The target is thioredoxin from Clostridium, and the binder is an antibody Fv with a heavy chain (HC) and a light chain (LC).

Target sequence: MAITELNNDNFKSKVESQEVVLIEFYADWCNVCKQLIEVLEVVAKENSKVKFYKINTEENKALSREYRVLSLPTFLVFKNGEMVEKINGFKPKQEIEQLLEKYI

Starting template, each chain numbered sequentially from its first residue: VH: EVQLQESGTELVKPGASVKISCKASGYTFGNNLVHWVKQRPEQGLEWIGYIIAYNGVTKYNEKFKVKATLTADQSSSTAYMQLNSLTSEDSAVYFCKRLPYDTVDIGYWGQGTTLTVSS VL: DIELTQSPSSLSASLGGKVTITCKASQDIEFDLGWYQHKPGKGPRLLIHYTDFLAPGIPSRFRGSGSGRDYSFSISNLEGGDIATYYCLQRTPPQTFGGGTKLEIK

The predicted pose of the binder on its target:
Amino acid sequence: MAITELNNDNFKSKVESQEVVLIEFYADWCNVCKQLIEVLEVVAKENSKVKFYKINTEENKALSREYRVLSLPTFLVFKNGEMVEKINGFKPKQEIEQLLEKYI
Amino acid sequence: EVQLQESGTELVKPGASVKISCKASGYTFGNNLVHWVKQRPEQGLEWIGYIIAYNGVTKYNEKFKVKATLTADQSSSTAYMQLNSLTSEDSAVYFCKRLPYDTVDIGYWGQGTTLTVSS
Amino acid sequence: DIELTQSPSSLSASLGGKVTITCKASQDIEFDLGWYQHKPGKGPRLLIHYTDFLAPGIPSRFRGSGSGRDYSFSISNLEGGDIATYYCLQRTPPQTFGGGTKLEIK
Repeated sequence: MAITELNNDNFKSKVESQEVVLIEFYADWCNVCKQLIEVLEVVAKENSKVKFYKINTEENKALSREYRVLSLPTFLVFKNGEMVEKINGFKPKQEIEQLLEKYI
Repeated sequence: EVQLQESGTELVKPGASVKISCKASGYTFGNNLVHWVKQRPEQGLEWIGYIIAYNGVTKYNEKFKVKATLTADQSSSTAYMQLNSLTSEDSAVYFCKRLPYDTVDIGYWGQGTTLTVSS
Repeated sequence: DIELTQSPSSLSASLGGKVTITCKASQDIEFDLGWYQHKPGKGPRLLIHYTDFLAPGIPSRFRGSGSGRDYSFSISNLEGGDIATYYCLQRTPPQTFGGGTKLEIK
């Protein structure tokens, strides 16, 4: 419950209004996506400088296409409204923390 | 490299059941969707449904919900489609298509299984 | 269910020429339309996904375009190997295919 869902209507405002944003793209059938969400929930509790969100690709197809989300899970990192990372596949907590250190 | 091998040609009698197999070569079978598609030469392609290999969860086209039963066996990397109460309308080529978690759009197709239902 | 109306149902064209096939959806499918090539005895081959993204290994003479409900697919510099039936596909369950376009080259 810690990670807020975004959609096409609020994506831009959330990404642009916050300094560092991480967004996971997922689908309901994707079990590895659920595993990554659990990891991100732990990272989110320990990192107040990054805002974490998720987007359902099946409900947000145009947005998913715009960022060329062609595999799941995929997460994007935005710094000051610009995409700085696009990571395909599952990553453990330590790798995500190390990645985010570059931007906080 | 992932490859899909389907069972071969099947000739069956009306009223029988058949179980078509789709065997994946590769370690990642359990994390993938397997879709099934029916082809009849003059009626084109119809989507039957999918199964999530790791947990057996299915989604069916309502048209096929009674006709088809999708299962998967992770230990053999094989998905199955059972077709029940066969009629001549079930004579078709059946394709499996794998959609791995790491590729949302790119799927691997089997070579097709030709099913002929005749007396 | 989302219906895909694919036109034309058949085409005849010359080597080196260009053909265009259209696919109209009964509702907005938000770019999520793929194009497949199917030859007898083989599984369908993905050519284009998400309207205009070429699948790996597909030459740029295959092109897609469109948005909303209206989509197009073209093949330029036609080769004998392009003789096939072509289908559009939308992926919202229940997934649906267009009726197909049989391409002959003379």

All structures and all effects on binding reported here are computed by a structure prediction model; none has been measured in a laboratory.

The mutant HC D102F + LC D32W is disfavored by the calculation relative to the starting template, which is kept. In CDR-H3, D102 only grazes target S71 and L72, whereas F102 lies against W29, L70, S71 and L72. In CDR-L1, D32 forms a salt bridge with target K61; W32 touches K61 and T57 but cannot pair with the charge. The pose also shifts, and LC F31 leaves target A62. The lost charge pairing probably costs more than the new aromatic contacts return, although the two substitutions are not separated.

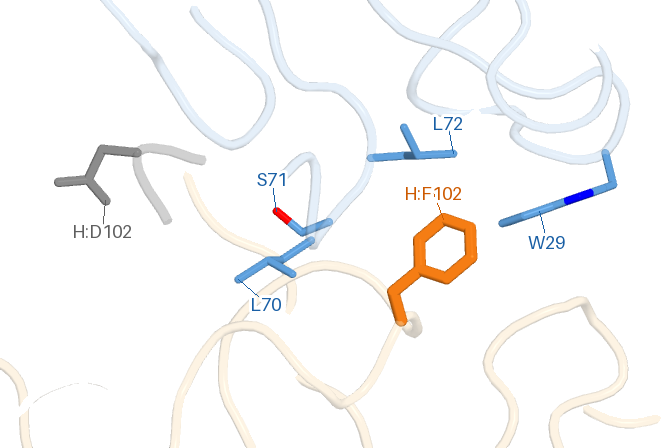
HC D102F near target W29, L70, S71 and L72, with the old side chain in gray, the new one in orange and target residues in blue. Each close-up shows one of several predicted models, with close polar atoms joined by dashes; the description keeps to bonds found in a majority of the models.

Two CDR-L2 substitutions, LC Y50D + F53D, are strongly disfavored by the calculation, so the template stands. Y50 contacts target R65 and L70 while its backbone hydrogen-bonds to R65, and F53 covers R65, R68 and L70. Neither aspartate is placed with confidence in the model. Their negative charge might seem suited to two arginines, but aspartate is probably too small to replace the contact surface of an aromatic ring.

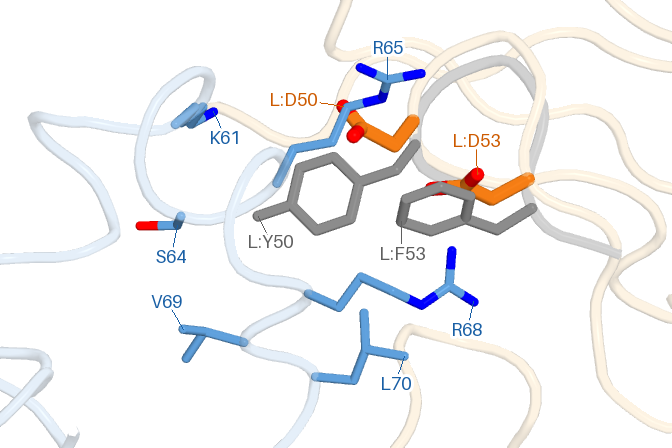
LC Y50D and F53D, laid onto the earlier pose, near target K61, S64, R65, R68, V69 and L70.

With HC P100I + D102E, both in CDR-H3, the mutant is favored by the calculation and becomes the template. Residue 100 has no steady target contact as proline or as isoleucine. At 102 the change is visible: aspartate only grazes S71 and L72, while glutamate lies against target W29, a surface that HC Y101 gives up. The longer side chain of glutamate plausibly allows this reach, but a contribution from I100 cannot be excluded.

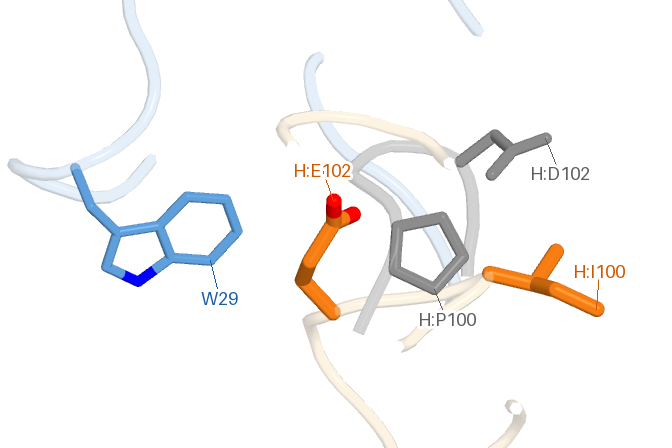
HC D102E and P100I near target W29, with the old binder laid onto the new pose.

The mutant HC A53P + E102D + LC F31Y is disfavored by the calculation against this template, and none of its substitutions is carried forward. P53, in CDR-H2, makes no steady target contact, like the alanine before it. D102 falls back to grazing W29, L70, S71 and L72, and Y31 keeps target R65 but loses A62. The shorter acid at 102 probably cannot hold the tryptophan contact, though the change at LC 31 may also matter.

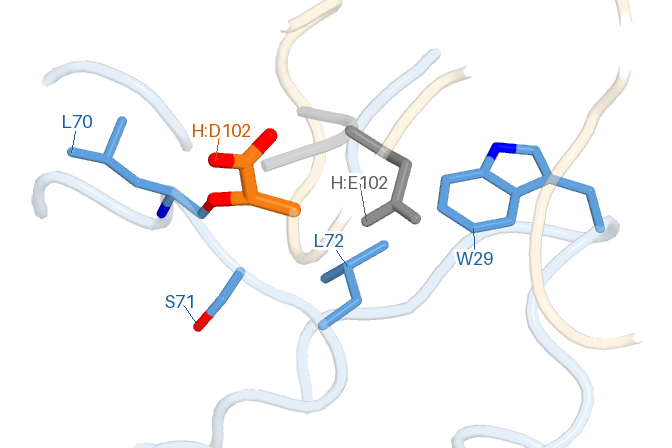
HC E102D near target W29, L70, S71 and L72.

Substituting HC L33R + E102W + LC E30Y gives a mutant that is strongly disfavored by the calculation, and the template is unchanged. In the template, L33 of CDR-H1 and E102 both lie against target W29, and the side chain of E30 in CDR-L1 hydrogen-bonds to the backbone of K61. The model places none of the three replacements reliably. A likely factor is the exchange of a nonpolar leucine for a long, charged arginine beside W29, but the effects cannot be divided.

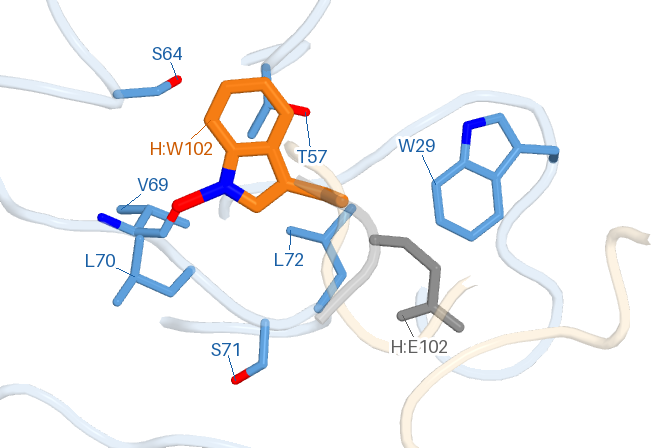
HC E102W near target W29, T57, S64, V69, L70, S71 and L72.

The mutant HC T103N + LC Y50M is favored by the calculation and replaces the template. The T103 side chain hydrogen-bonds to the backbone of target V69 and L70. N103 keeps the bond to V69, adds one to T57, and pairs with L70 backbone to backbone. In CDR-L2, M50 contacts K61 and R65 and retains its backbone hydrogen bond to R65. HC N31 also gains a side-chain hydrogen bond to the backbone of L72. The amide of asparagine probably suits this polar edge of the target, while methionine appears to be tolerated at least as part of the pair.

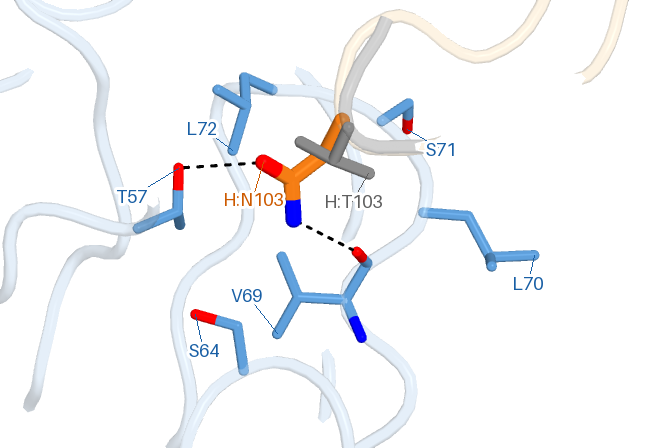
HC T103N near target T57, S64, V69, L70, S71 and L72.

In CDR-H3, the paired substitutions HC Y101G + V104D are strongly disfavored by the calculation, leaving the template in place. Y101 and V104 both lie against target L70. G101 merely grazes S71 and L72, and D104 offers only a backbone hydrogen bond to S71. The pose shifts: HC N31 and Y54 gain hydrogen bonds to the target backbone at N31, V32 and D28, but E102 leaves W29 and N103 leaves T57. Putting a charged aspartate where a nonpolar side chain met L70 is a probable cause.

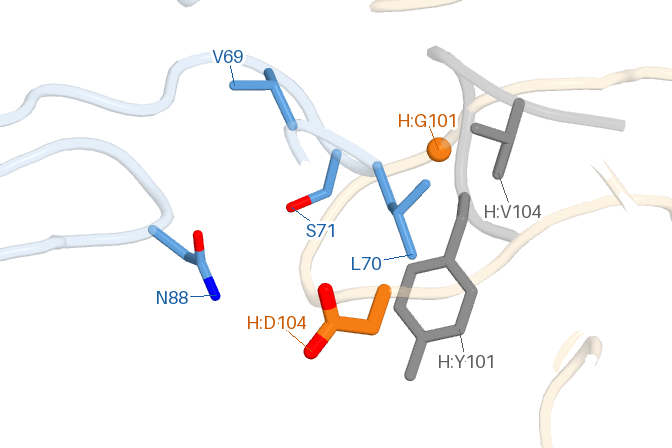
HC Y101G and V104D near target V69, L70, S71 and N88.

The mutant HC E102L + LC F53T is strongly disfavored by the calculation, and the template remains. L102 turns from target W29 to V32 and L72, pairing with L72 through the backbone. T53 hydrogen-bonds to R68 and touches L70 but no longer covers R65. In the shifted pose V104 gains W29 and L72, while the bonds from HC N31 to L72 and from N103 to T57 disappear. Threonine is probably too small to stand in for phenylalanine over the arginines; the share due to L102 is unknown.

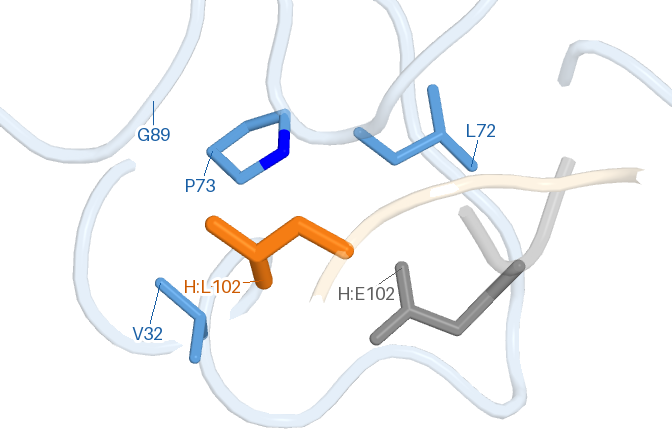
HC E102L near target V32, L72, P73 and G89, with the old binder laid onto the new pose.

Combining HC L33V + Y101A + LC F53I yields a mutant that is strongly disfavored by the calculation, so nothing is carried forward. V33 still lies against target W29. A101 has no steady contact, having lost L70, and I53 touches R68 and L70 but not R65. HC V104 gains contacts with S71 and L72, yet E102 leaves W29 and the hydrogen bonds of HC N31 and N103 to L72 and T57 are lost. Loss of the aromatic ring over R65 is one plausible reason among three changes.

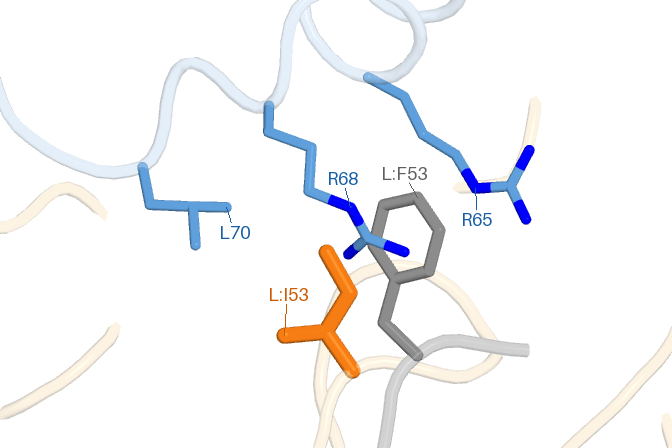
LC F53I near target R65, R68 and L70.

The mutant HC V104L + LC F53D is strongly disfavored by the calculation, and V104 and F53 stay in the template. L104 makes broad contact with target W29, S71 and L72 and pairs with L70 through the backbone. D53, by contrast, only grazes R68 and L70. The pose shifts, HC Y54 gains W29, and E102 loses it. Given the ample contacts of L104, the small aspartate is the likelier weakness, although this mutant alone cannot prove it.

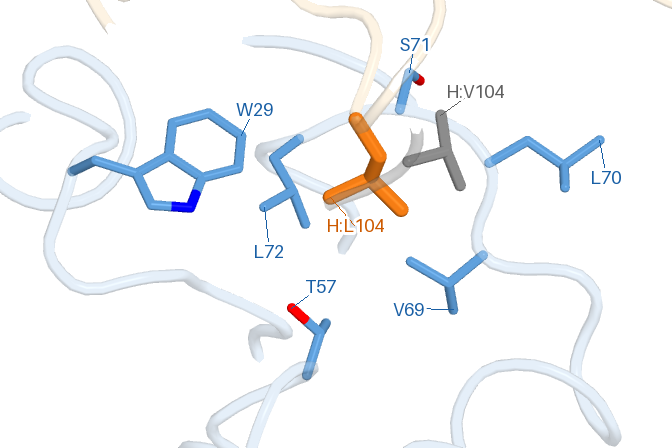
HC V104L near target W29, T57, V69, L70, S71 and L72, with the old binder laid onto the new pose.

For HC Y54Q + Y101V + LC F53E, the mutant is strongly disfavored by the calculation, and the template is retained. Q54 exchanges the tyrosine's contact with target N31 for a hydrogen bond. V101 touches L70 and S71, and E53 forms a salt bridge with R68 while giving up R65. The hydrogen bond from HC N31 to L72 is also missing. One new salt bridge probably does not repay the lost aromatic surface at LC 53, but the two HC substitutions may contribute.

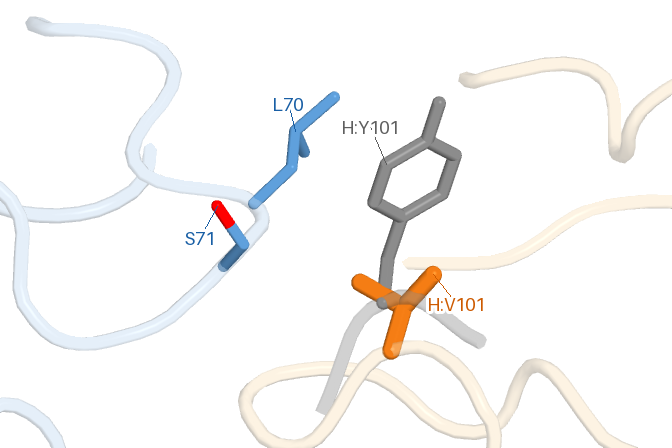
HC Y101V near target L70 and S71.

The mutant HC Y50H + LC D52Y is strongly disfavored by the calculation and leaves the template as it is. HC Y50, in CDR-H2, only grazes target W29, whereas LC D52 forms a salt bridge with R65. Neither new side chain has a reliable modelled position. Tyrosine carries no charge to pair with R65, which makes the loss at LC 52 the more probable cause.

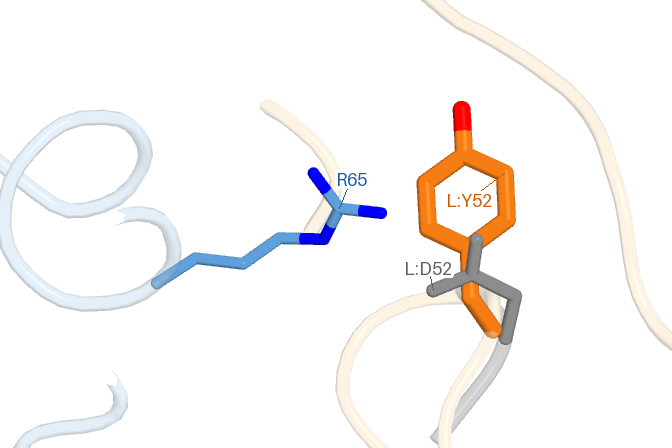
LC D52Y near target R65, with the mutant laid onto the earlier pose.

Within CDR-L2, LC T51V + F53M is strongly disfavored by the calculation, so the template does not change. T51 only grazes target R65, and V51 has no steady contact at all. M53 keeps R68 but loses R65. Elsewhere, LC F31 leaves A62 and HC N31 loses its hydrogen bond to L72. Because T51 contributes so little, the missing ring at 53 is the likelier problem: methionine is nonpolar and long, but it is not aromatic.

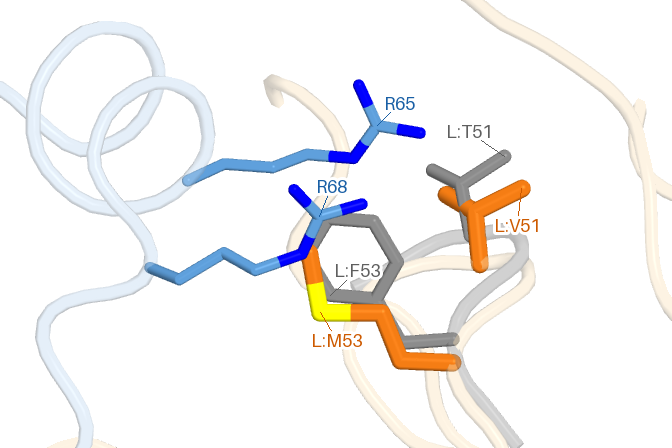
LC F53M and T51V near target R65 and R68.

The triple mutant HC Y101Q + E102F + V104W is disfavored by the calculation, and all three template residues are kept. Q101 and F102 only graze target L72, and W104 has no steady contact, so the contacts of this stretch with W29 and L70 vanish. N103 loses T57, and HC N31 loses its bond to L72; LC F53 gains L70. Tryptophan is probably too bulky to settle where valine sits, though the other two substitutions may disturb the loop as well.

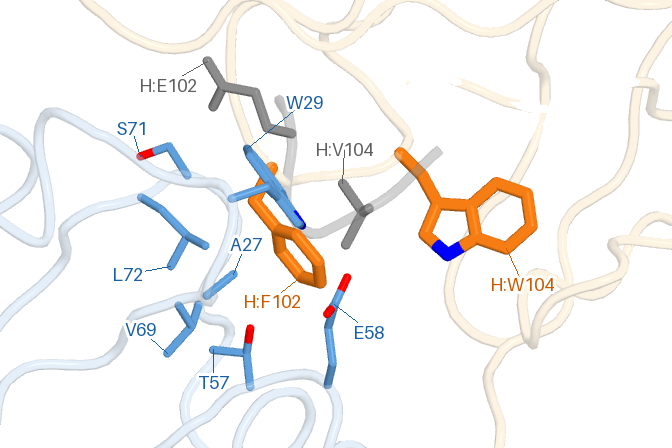
HC E102F and V104W near target A27, W29, T57, E58, V69, S71 and L72.

With HC Y50V + E102P + LC F31L, the mutant is strongly disfavored by the calculation and the template persists. V50 has no steady contact. P102 leaves target W29 for S71 and pairs with L72 through the backbone, and L31 keeps R65 but loses A62. The pose shifts, V104 gains W29 and L72, and the hydrogen bonds of HC N31 and N103 to L72 and T57 are lost. Loss of the aromatic ring at LC 31 may weaken that edge, but the contacts do not single out one substitution.

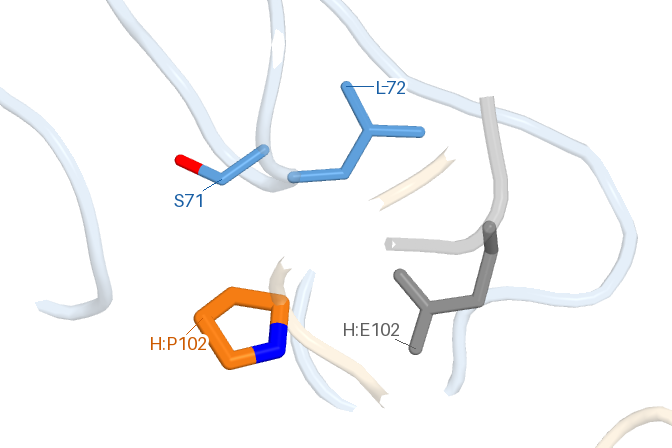
HC E102P near target S71 and L72, with the old binder laid onto the new pose.

The mutant LC F31Y + R91N is disfavored by the calculation, and neither substitution enters the template. Y31 still contacts target A62 and R65, and N91, in CDR-L3, grazes K61 just as R91 does. The differences appear on the other chain: HC Y101 gains W29 and L72, while E102 leaves W29 and the hydrogen bonds of HC N31 and N103 to L72 and T57 disappear. The contacts at the substituted positions do not explain the result.

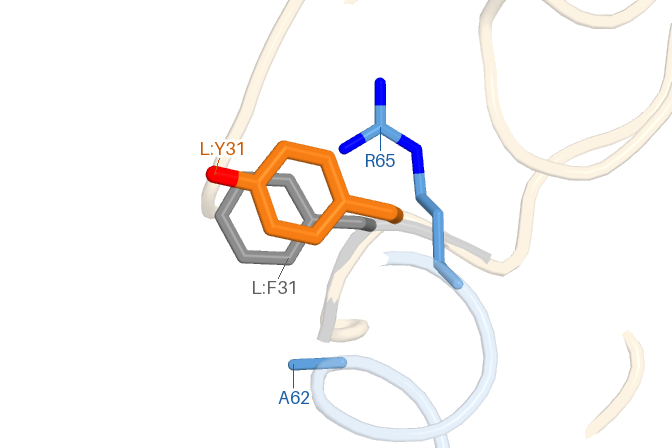
LC F31Y near target A62 and R65.

Substitutions HC V104Y + LC F31Q are strongly disfavored by the calculation, and the template holds. Y104 contacts target R68, V69 and L70, and its side chain hydrogen-bonds to the backbone of S64. Q31 hydrogen-bonds to R65 but no longer touches A62. N103 loses L72. The new contacts at HC 104 look substantial, so the replacement of a nonpolar ring by polar glutamine at LC 31 is a plausible, unproven cause.

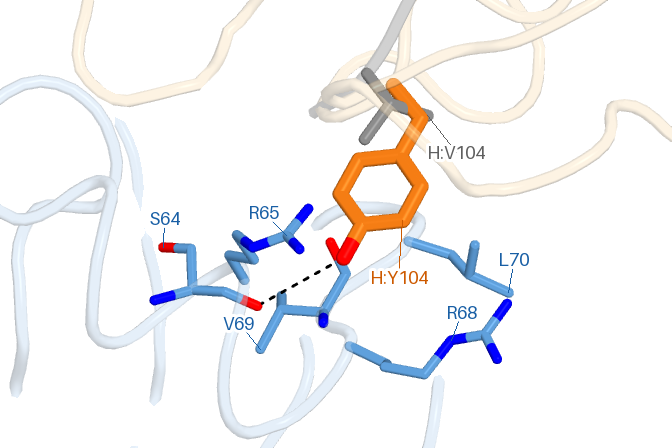
HC V104Y near target S64, R65, R68, V69 and L70.

The mutant HC V34I + Y101A + V104L is favored by the calculation and becomes the template. Residue 34, in CDR-H1, has no steady target contact before or after. A101 now lies against target W29, C30 and L72 and pairs with L72 through the backbone; L104 reaches W29, L70, S71 and L72 and pairs with L70 likewise. HC N31 exchanges its bond to L72 for bonds to the backbone of target N31 and V32, and Y54 bonds to the backbone of D28. E102 leaves W29 and N103 leaves T57. A small residue at 101 beside a larger nonpolar one at 104 probably lets the loop fit more closely.

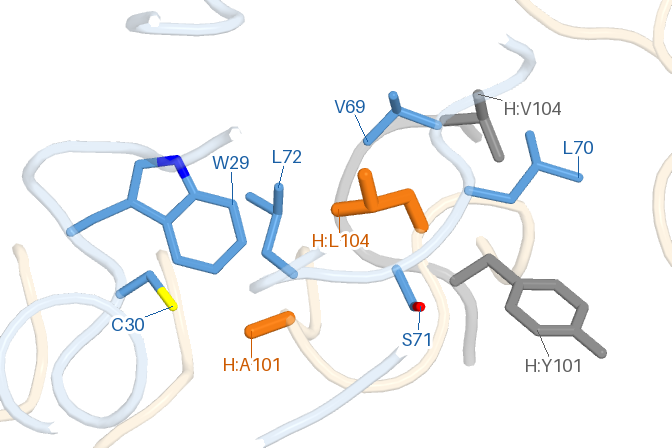
HC V104L and Y101A near target W29, C30, V69, L70, S71 and L72.

This last mutant is the overall best, and it is strongly favored by the calculation over the starting design. It carries HC V34I, P100I, Y101A, D102E, T103N and V104L, and LC Y50M.

Final design: VH: EVQLQESGTELVKPGASVKISCKASGYTFGNNLIHWVKQRPEQGLEWIGYIIAYNGVTKYNEKFKVKATLTADQSSSTAYMQLNSLTSEDSAVYFCKRLIAENLDIGYWGQGTTLTVSS VL: DIELTQSPSSLSASLGGKVTITCKASQDIEFDLGWYQHKPGKGPRLLIHMTDFLAPGIPSRFRGSGSGRDYSFSISNLEGGDIATYYCLQRTPPQTFGGGTKLEIK

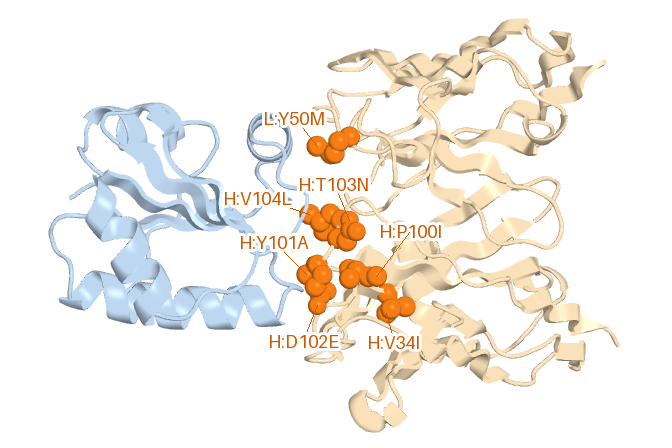
The whole final complex, with the target in pale blue, the binder in pale orange and the side chains that differ from the start as orange spheres.

The predictions favor a binder that meets two different surfaces of this target. Around target W29 and the L70 to L72 loop, the heavy chain supplies mostly nonpolar contact through L33, I52, L99, A101 and L104, with N31 and Y54 adding hydrogen bonds to the target backbone. At HC 104 leucine is the favored choice, yet only alongside A101 and I34; with LC F53D it fails, and aspartate, tryptophan and tyrosine are disfavored in their combinations. Alanine at HC 101 likewise depends on its partners. Glutamate at HC 102 is favored over the alternatives tried, although in the final model it no longer rests on W29, so its role there is unclear.

Around target K61, R65 and R68, the light chain needs acidic and aromatic side chains. D32 and D52 form salt bridges with K61 and R65, and the mutants that replace them with aromatic residues are disfavored. F53 should remain phenylalanine: every replacement tried, whether acidic, polar or nonpolar, comes with a strongly disfavored result and no confident contact with R65, though always beside another substitution. F31 also appears best kept, since tyrosine, leucine and glutamine all occur only in disfavored mutants. Methionine at LC 50 is acceptable, while aspartate there is best avoided.